Side-chain substitutions in an antibody Fv directed at TusA

The surface covered by this antibody Fv lay on the sulfurtransferase TusA from Alphaproteobacteria and consisted of a short loop and two helical stretches. It offered hydrophobic side chains interspersed with lysines, an arginine, an aspartate and a histidine. Nothing was measured in an assay: all structures and all effects on binding were computational predictions.

Target sequence: MQGKQDAVNGVARVTENTLDLMGLKCPLPVLKTKKALSRLNAGAELTVQTTDPMAEIDIPHFCQEQGHTLVNKEKTETGHSFVIRKG

Starting Fv: VH: QVQLVQSGAEVKKPGSSVKVSCKASGGTFSNVIISWVRQAPGQGLEYLGYIVPTLGITNYNEKFKGRVTITADKSTSTAYMELSSLRSEDTAVYYCARSNLRYYFTDDDEEVWGQGTMVTVSS VL: DVVMTQSPLSLPVTLGQPASISCRSSQSLDEEFLHLLLNWFQQRPGQSPRRLIYKASNRASGVPDRFSGSGSGTDFTLKISRVEAEDVGVYYCMQSLFSPPTFGQGTKLEIK

In silico complex, binder last:
Amino acid sequence: MQGKQDAVNGVARVTENTLDLMGLKCPLPVLKTKKALSRLNAGAELTVQTTDPMAEIDIPHFCQEQGHTLVNKEKTETGHSFVIRKG
Amino acid sequence: QVQLVQSGAEVKKPGSSVKVSCKASGGTFSNVIISWVRQAPGQGLEYLGYIVPTLGITNYNEKFKGRVTITADKSTSTAYMELSSLRSEDTAVYYCARSNLRYYFTDDDEEVWGQGTMVTVSS
Amino acid sequence: DVVMTQSPLSLPVTLGQPASISCRSSQSLDEEFLHLLLNWFQQRPGQSPRRLIYKASNRASGVPDRFSGSGSGTDFTLKISRVEAEDVGVYYCMQSLFSPPTFGQGTKLEIK
């Protein structure tokens, strides 16, 4: 990853740390969240979007057990959005 | 040490409903999933759905959506499965099973099955 | 639904000999989906199912070490290193990664 000229440059930015898990059911949301976080450095943030009610149980508990920080949880029209900071 | 004891066999008429109970003894309903599976005579296993008793979260196999209802009473450590609009093809042994809510984060997997409940639907 | 296909459906085995049962899924259960959610069950005659293997290769508590599971992607195998009389029954694979969880058709193991 290296600096490039402008925004259209396509510089590899961390703006792609969003994971769309809407429509997926337990256990897929938490498992895909785990996989995505394993590819990130400590301190990076991942936004995860879900519709399955089990995700509201699984994702916070996963964060607690694996040492990640649940920065934010907010309700959306169809489910929830989580912001997770990798520990 | 945990055992699941199911209610007794039932004979039902087409169009009626059945409610099977599954009581945990020697343990609690904390942090568990209770699943329901059936097996028609001489056939394989078929998943119906589950409940997370402490939170009331349910999930149903869409094949049975609208006919199956899964509930739990945490105070009695008992789960229930109700199947409505019974047909002869619903004749089966119905099993409940208990597993840990977060087994995919641990290597210690404890799964216990009930003894099964025969439901016969006679036309 | 994910279709789980077992082979063979009938498996006669001589006591003390190995047995192998194949299970194939219609969709990959690979590492990205944590192949860990492929299970093997044993159902002895007249009994409830009993989980033998979870997460494709982990033996459940109390399961003898002659049982082993392996595989990834779409192809999974249950092996019994030396079949004993108590192993008679029907064996099922099951995936629980995709909703609904689905079982294979079963493999009936018999002593010949």

Residues are numbered sequentially along each chain, without an antibody numbering scheme. In the starting model, CDR-H2 covered target M54 and I57, while CDR-H3 reached target P27, V30, D58, H61 and F62. The VL loops lay over target K25, P27, L28 and L31, and VL E32 formed a salt bridge with target R39. Each variant was built on and compared with the incumbent, the best design up to that point.

VL L97R, in CDR-L3, gave a predicted loss. The leucine had rested against target L28, whereas the arginine could not be placed with confidence. A charged group is plausibly a poor partner for that hydrophobic side chain, although the uncertain placement limited the interpretation.

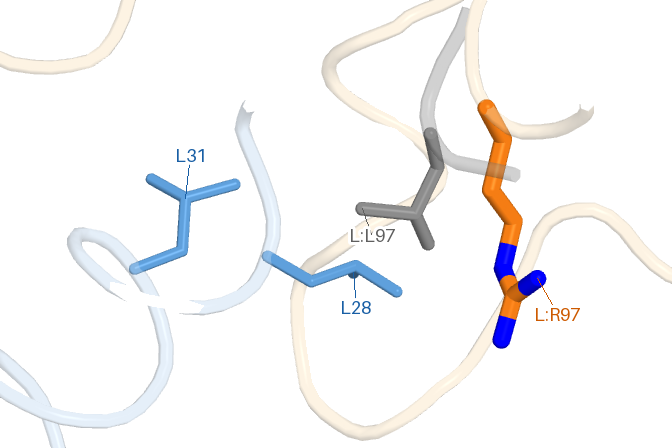
VL L97R near target L28 and L31, with the old side chain in gray, the new one in orange and target residues in blue. Each close-up shows one of several predicted models, with close polar atoms joined by dashes; the text goes by what most predictions agree on, which may be fewer bonds.

With VH F105L, in CDR-H3, the modelled interface improved, and this variant became the incumbent. Phenylalanine had touched target V30 and F62. Leucine kept only V30 in this model, but VH R102 gained contact with target D58. The smaller hydrophobic side chain may have let the loop settle more comfortably while still reaching the target.

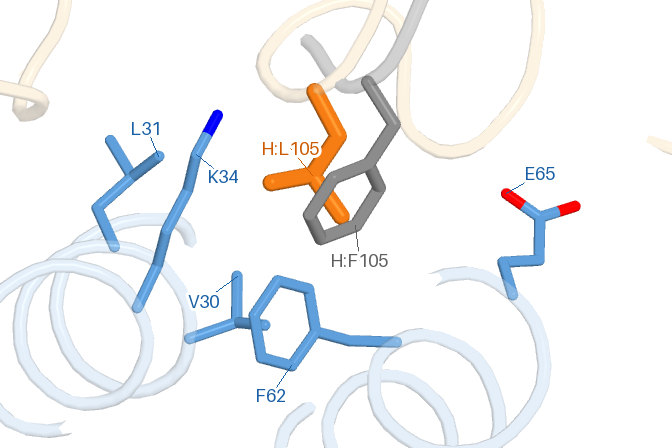
VH F105L with target V30, L31, K34, F62 and E65.

Predicted binding was weaker after VL S99G, in CDR-L3. Serine had leaned against target K25, and glycine made no lasting contact. Removing the side chain probably cost that small interaction, and glycine may also have loosened the loop.

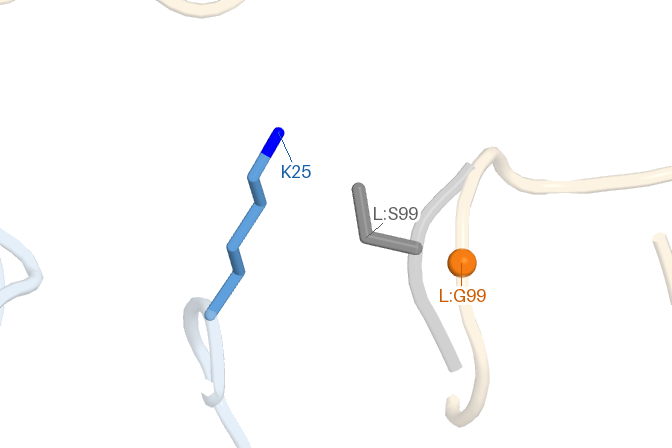
VL S99G beside target K25.

VH L55Y, in CDR-H2, produced a large predicted gain and was carried forward. Both leucine and tyrosine lay against target I57, so no new partner accounted for the difference. One possibility is that the broad aromatic ring covered the isoleucine more effectively.

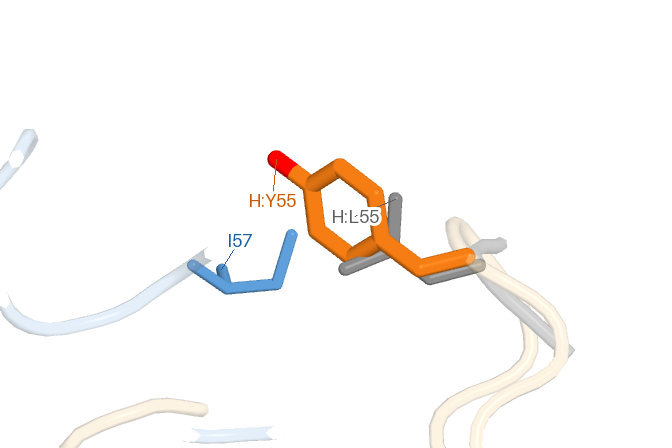
VH L55Y beside target I57.

The modelled interface deteriorated with VH L101R, in CDR-H3. Leucine had only grazed target M54; arginine pressed against it, formed a salt bridge with target D58 and hydrogen-bonded to target H61. However, VH R102 lost those same polar links and paired with target E65 instead, while VH Y50 lost target M54. The new arginine apparently took its neighbor's partners, so attractive local contacts came at a cost elsewhere.

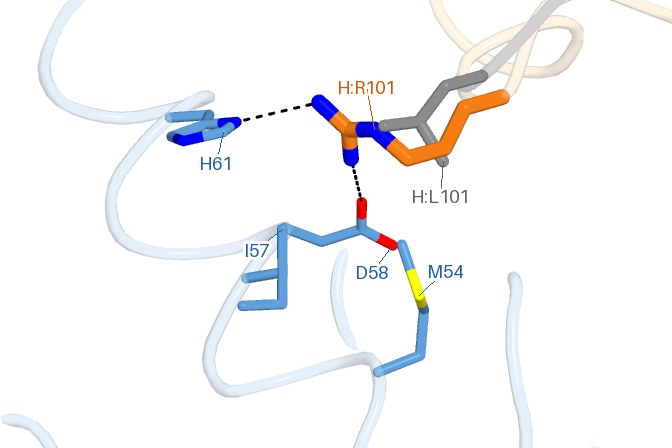
VH L101R with target M54, I57, D58 and H61.

VH L105V made predicted binding much weaker. Unlike leucine, which had reached target V30, valine held no stable contact. VH R102 also lost its salt bridge to target D58 and its hold on target H61, which VH Y103 now touched. Valine is shorter and branches closer to the backbone, so it may have both fallen short of the target and disturbed the loop.

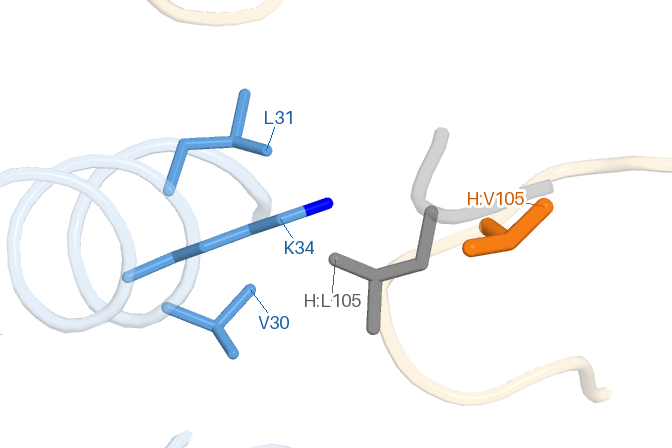
VH L105V with target V30, L31 and K34.

Combining VH L105W with VL E32N, in CDR-L1, brought a large predicted loss. Tryptophan kept target V30 and spread onto D58, H61, F62 and Q66. VH L101 gained target I57, but VH R102 gave up its D58 salt bridge and H61 interactions and touched target E65. At VL 32, the incumbent's glutamate and the new asparagine both merely brushed target K35. Crowding by tryptophan was a plausible cause, though the lost VL charge could also have mattered.

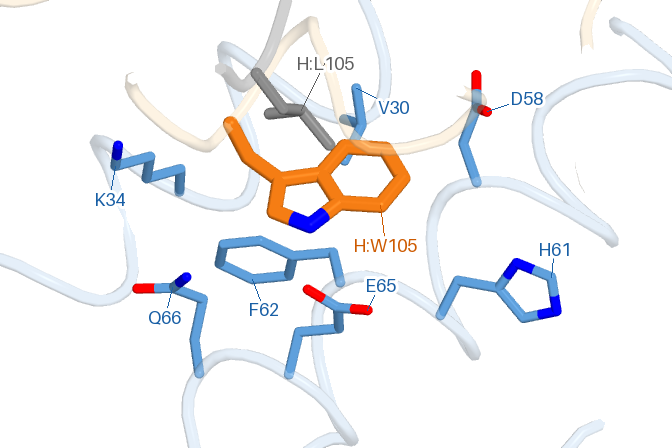
VH L105W with target V30, K34, D58, H61, F62, E65 and Q66.

When VH L105V was paired with VL E31Y, the modelled interface deteriorated sharply. Valine again lost target V30, and VH R102 lost its hydrogen bond to target H61. In CDR-L1, glutamate's salt bridge with target K32 gave way to a glancing tyrosine contact. Since L105V alone had already caused a large predicted loss, the effect of E31Y remained unclear.

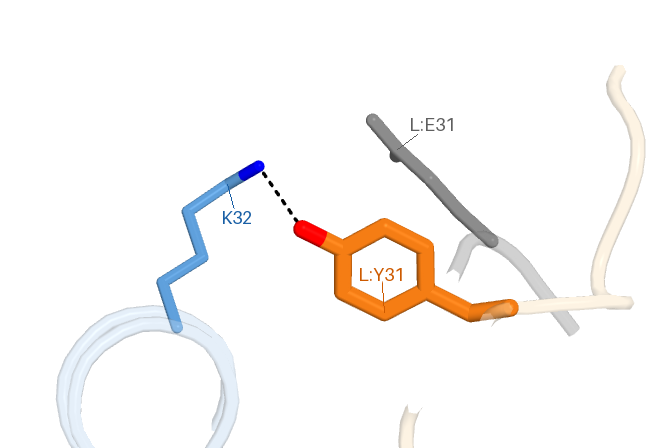
VL E31Y near target K32, with the old binder superimposed on the new pose.

VL H35W, in CDR-L1, left predicted binding about the same, and the incumbent stayed. Histidine had touched target L31, while tryptophan found no consistent partner. This suggested that the histidine's contact contributed little.

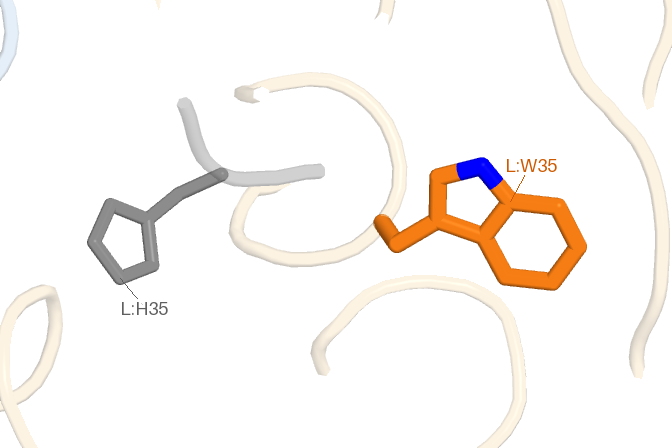
VL H35W, with the old binder superimposed on the new pose and no target residue close enough to draw.

VH R102L together with VL L34Y gave neither a clear predicted gain nor a loss, and neither was kept. Leucine at VH 102 stayed against target D58 and H61 without arginine's salt bridge or hydrogen bond. At VL 34, contacts shifted from target L31 and K35 to target K34 and K35. The arginine's polar bonds therefore looked replaceable, unless the two substitutions had offset each other.

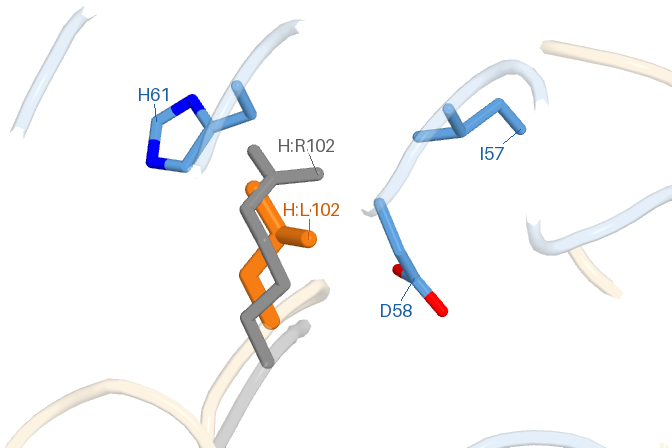
VH R102L with target I57, D58 and H61.

A large predicted loss followed VH I57Y, in CDR-H2. Tyrosine met the same target residues as isoleucine, namely P53, M54 and I57. Elsewhere, VH Y50 lost target M54 and VH R102 lost its salt bridge to target D58. The bulkier ring may have displaced surrounding side chains in an already snug region.

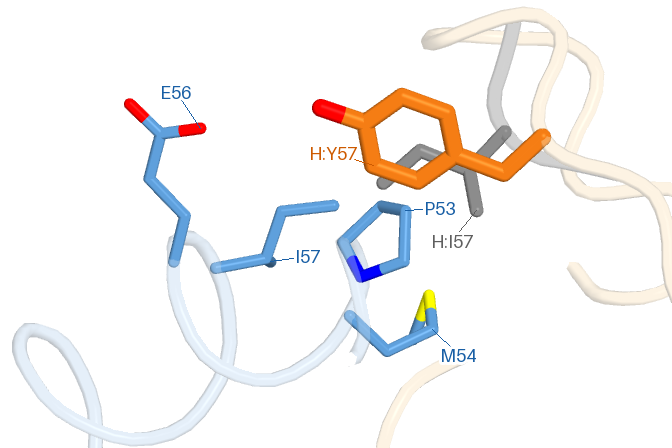
VH I57Y with target P53, M54, E56 and I57.

Predicted binding was far weaker for VH Y55W plus VL H35R. Tryptophan remained on target I57, but VH Y50 lost target M54, and the VL arginine did not keep histidine's contact with target L31. That contact had seemed dispensable in VL H35W, so an oversized ring in CDR-H2 or a new positive charge near the target's lysine-rich helix seemed likelier explanations. The variant could not distinguish them.

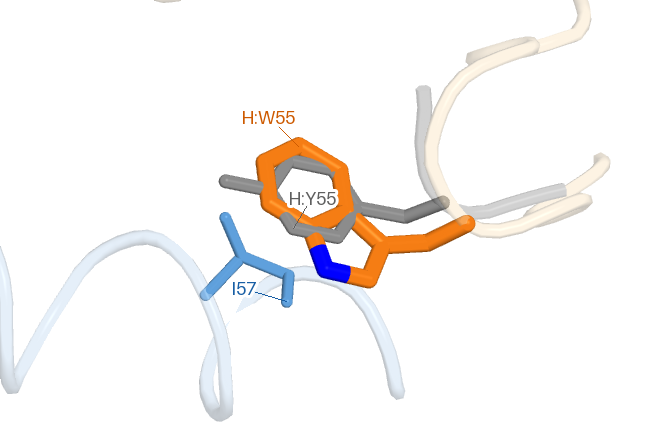
VH Y55W beside target I57.

With VH V52L and VH R102N, the modelled interface deteriorated greatly. Leucine, like valine, contacted target M54. Asparagine still touched and hydrogen-bonded to target H61 but no longer reached D58. Poorer coverage of D58 or extra bulk beside M54 could have been responsible, and neither substitution was tried alone.

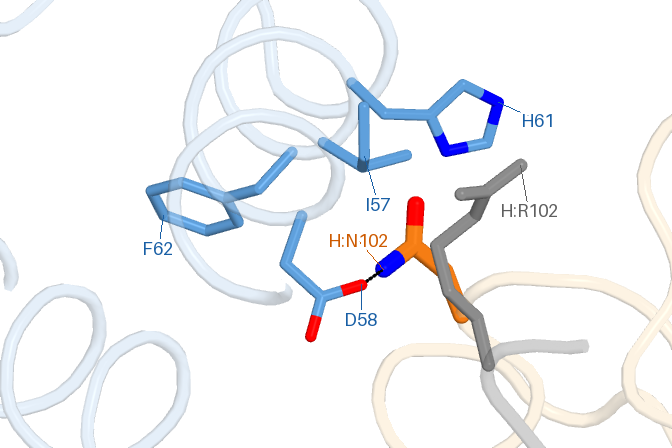
VH R102N with target I57, D58, H61 and F62.

The CDR-H2 pair VH Y55V and VH I57M resulted in a large predicted loss. Valine scarcely reached target I57, where tyrosine had made full contact, while methionine preserved the contacts with target P53, M54 and I57. VH L101 gained target M54, and VH R102 lost its salt bridge to target D58. A cost from removing the ring would fit the earlier L55Y result, although methionine may have contributed.

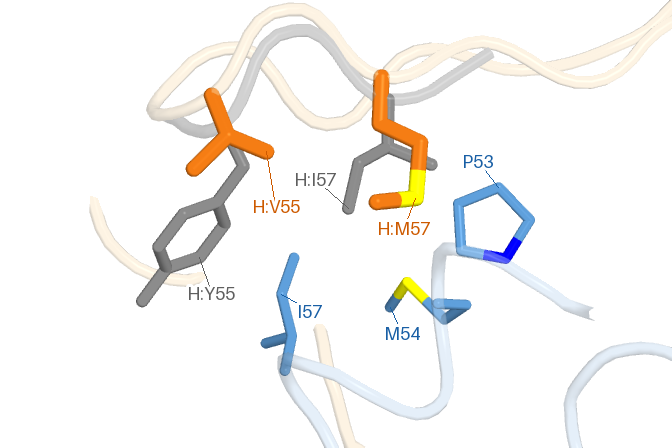
VH I57M and VH Y55V with target P53, M54 and I57.

VH L101I combined with VL E31I left predicted binding much weaker. The VH isoleucine sat more firmly against target M54 than leucine had, and the VL isoleucine traded glutamate's salt bridge with target K32 for contact with target L28. Added hydrophobic contact may not have repaid the lost charge pair, or branching near the backbone may have strained CDR-H3.

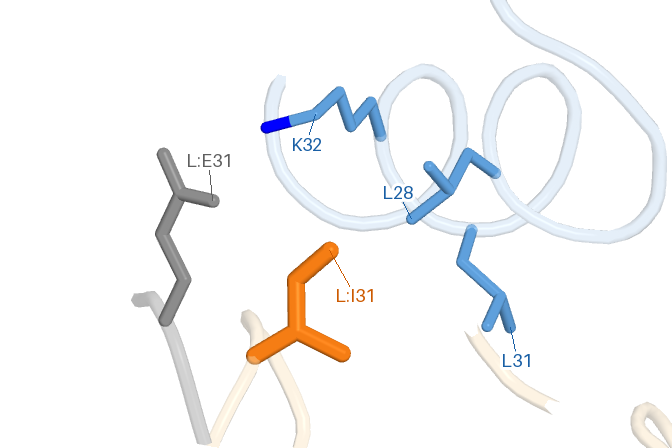
VL E31I with target L28, L31 and K32.

VH F29L combined with VH R102F made predicted binding stronger, and both entered the incumbent. Position 29, in CDR-H1, had no persistent target contact with either side chain. Phenylalanine at 102 gave up arginine's polar bonds but stayed against target D58 and H61 and added target I57. A ring spanning this helical patch was the more direct explanation, but an indirect effect of F29L could not be excluded.

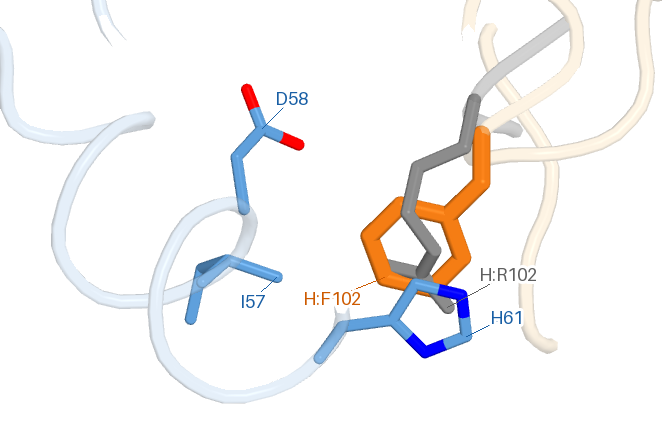
VH R102F with target I57, D58 and H61.

VH Y104L with VL H35Y led to a predicted loss. The CDR-H3 tyrosine had contacted target C26, P27, V30 and D58 and hydrogen-bonded to D58; leucine touched only target P27 and L31. VH F102 lost target D58, VH L105 moved from target V30 to H61, and VL 35 lost target L31. Given the earlier tolerance of VL H35W, removal of the VH ring and its hydroxyl seemed the likelier cause, though it was not isolated.

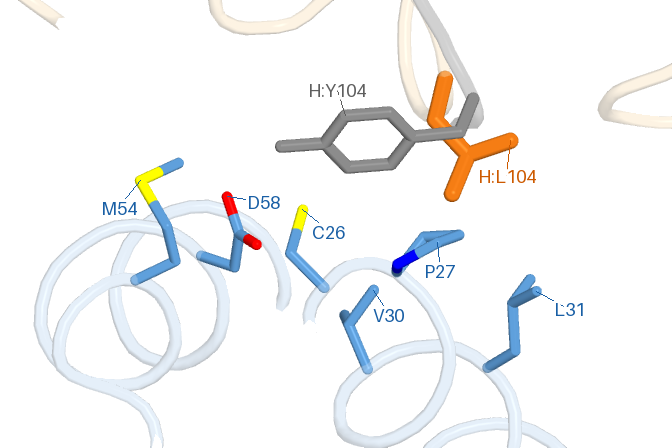
VH Y104L with target C26, P27, V30, L31, M54 and D58.

After VH F102Y, predicted binding was essentially unchanged, so phenylalanine was retained. Tyrosine kept target I57 and H61 but not D58. Its hydroxyl formed no hydrogen bond to the target and apparently offered no net advantage.

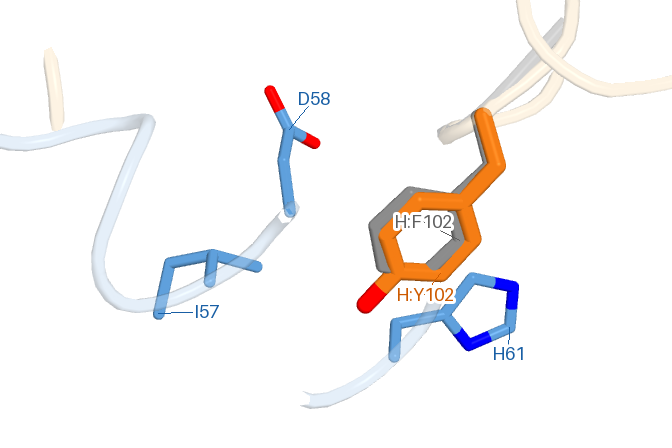
VH F102Y with target I57, D58 and H61.

The best design overall carried VH F29L, L55Y, R102F and F105L, with VL unchanged. Its predicted binding was far stronger than that of the starting Fv, and its interface was modelled with confidence. In that model, VH L105 touched target F62 as well as V30.

Final Fv: VH: QVQLVQSGAEVKKPGSSVKVSCKASGGTLSNVIISWVRQAPGQGLEYLGYIVPTYGITNYNEKFKGRVTITADKSTSTAYMELSSLRSEDTAVYYCARSNLFYYLTDDDEEVWGQGTMVTVSS VL: DVVMTQSPLSLPVTLGQPASISCRSSQSLDEEFLHLLLNWFQQRPGQSPRRLIYKASNRASGVPDRFSGSGSGTDFTLKISRVEAEDVGVYYCMQSLFSPPTFGQGTKLEIK

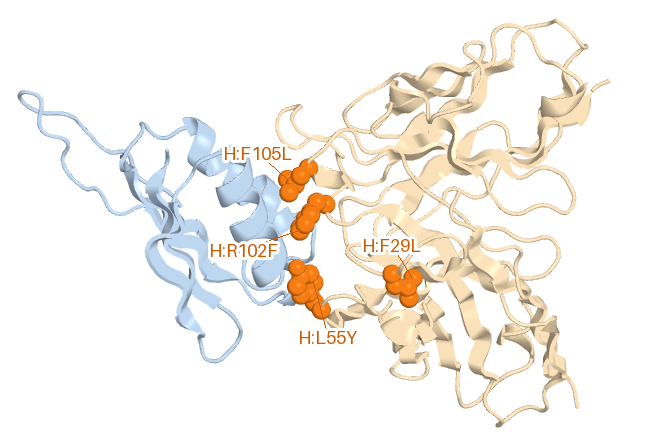
The whole final complex, with the target in pale blue, the binder in pale orange and side chains that differ from the start as orange spheres.

For this surface of TusA, the predictions favored hydrophobic and aromatic VH side chains of closely matched size. In CDR-H2, that meant tyrosine at VH 55 against target I57, with VH Y50, V52 and I57 around target M54. In CDR-H3, it meant phenylalanine or tyrosine at VH 102 over target I57 and H61, tyrosine at VH 104 spanning target P27 and D58, and leucine at VH 105 against target V30. The preferences at VH 52 and 104, and for a ring over arginine at VH 102, rested on paired substitutions and were less certain.

In VL, the predictions favored keeping L97 against target L28, which VL F98 also contacted, and S99 against target K25. More tentatively, they supported the glutamates at VL 31 and 32 opposite target K32 and R39. They disfavored arginine at VL 97 or VH 101, glycine at VL 99, tyrosine at VH 57 and valine at VH 105, along with the paired variants that placed tryptophan at VH 55 or 105 or valine at VH 55.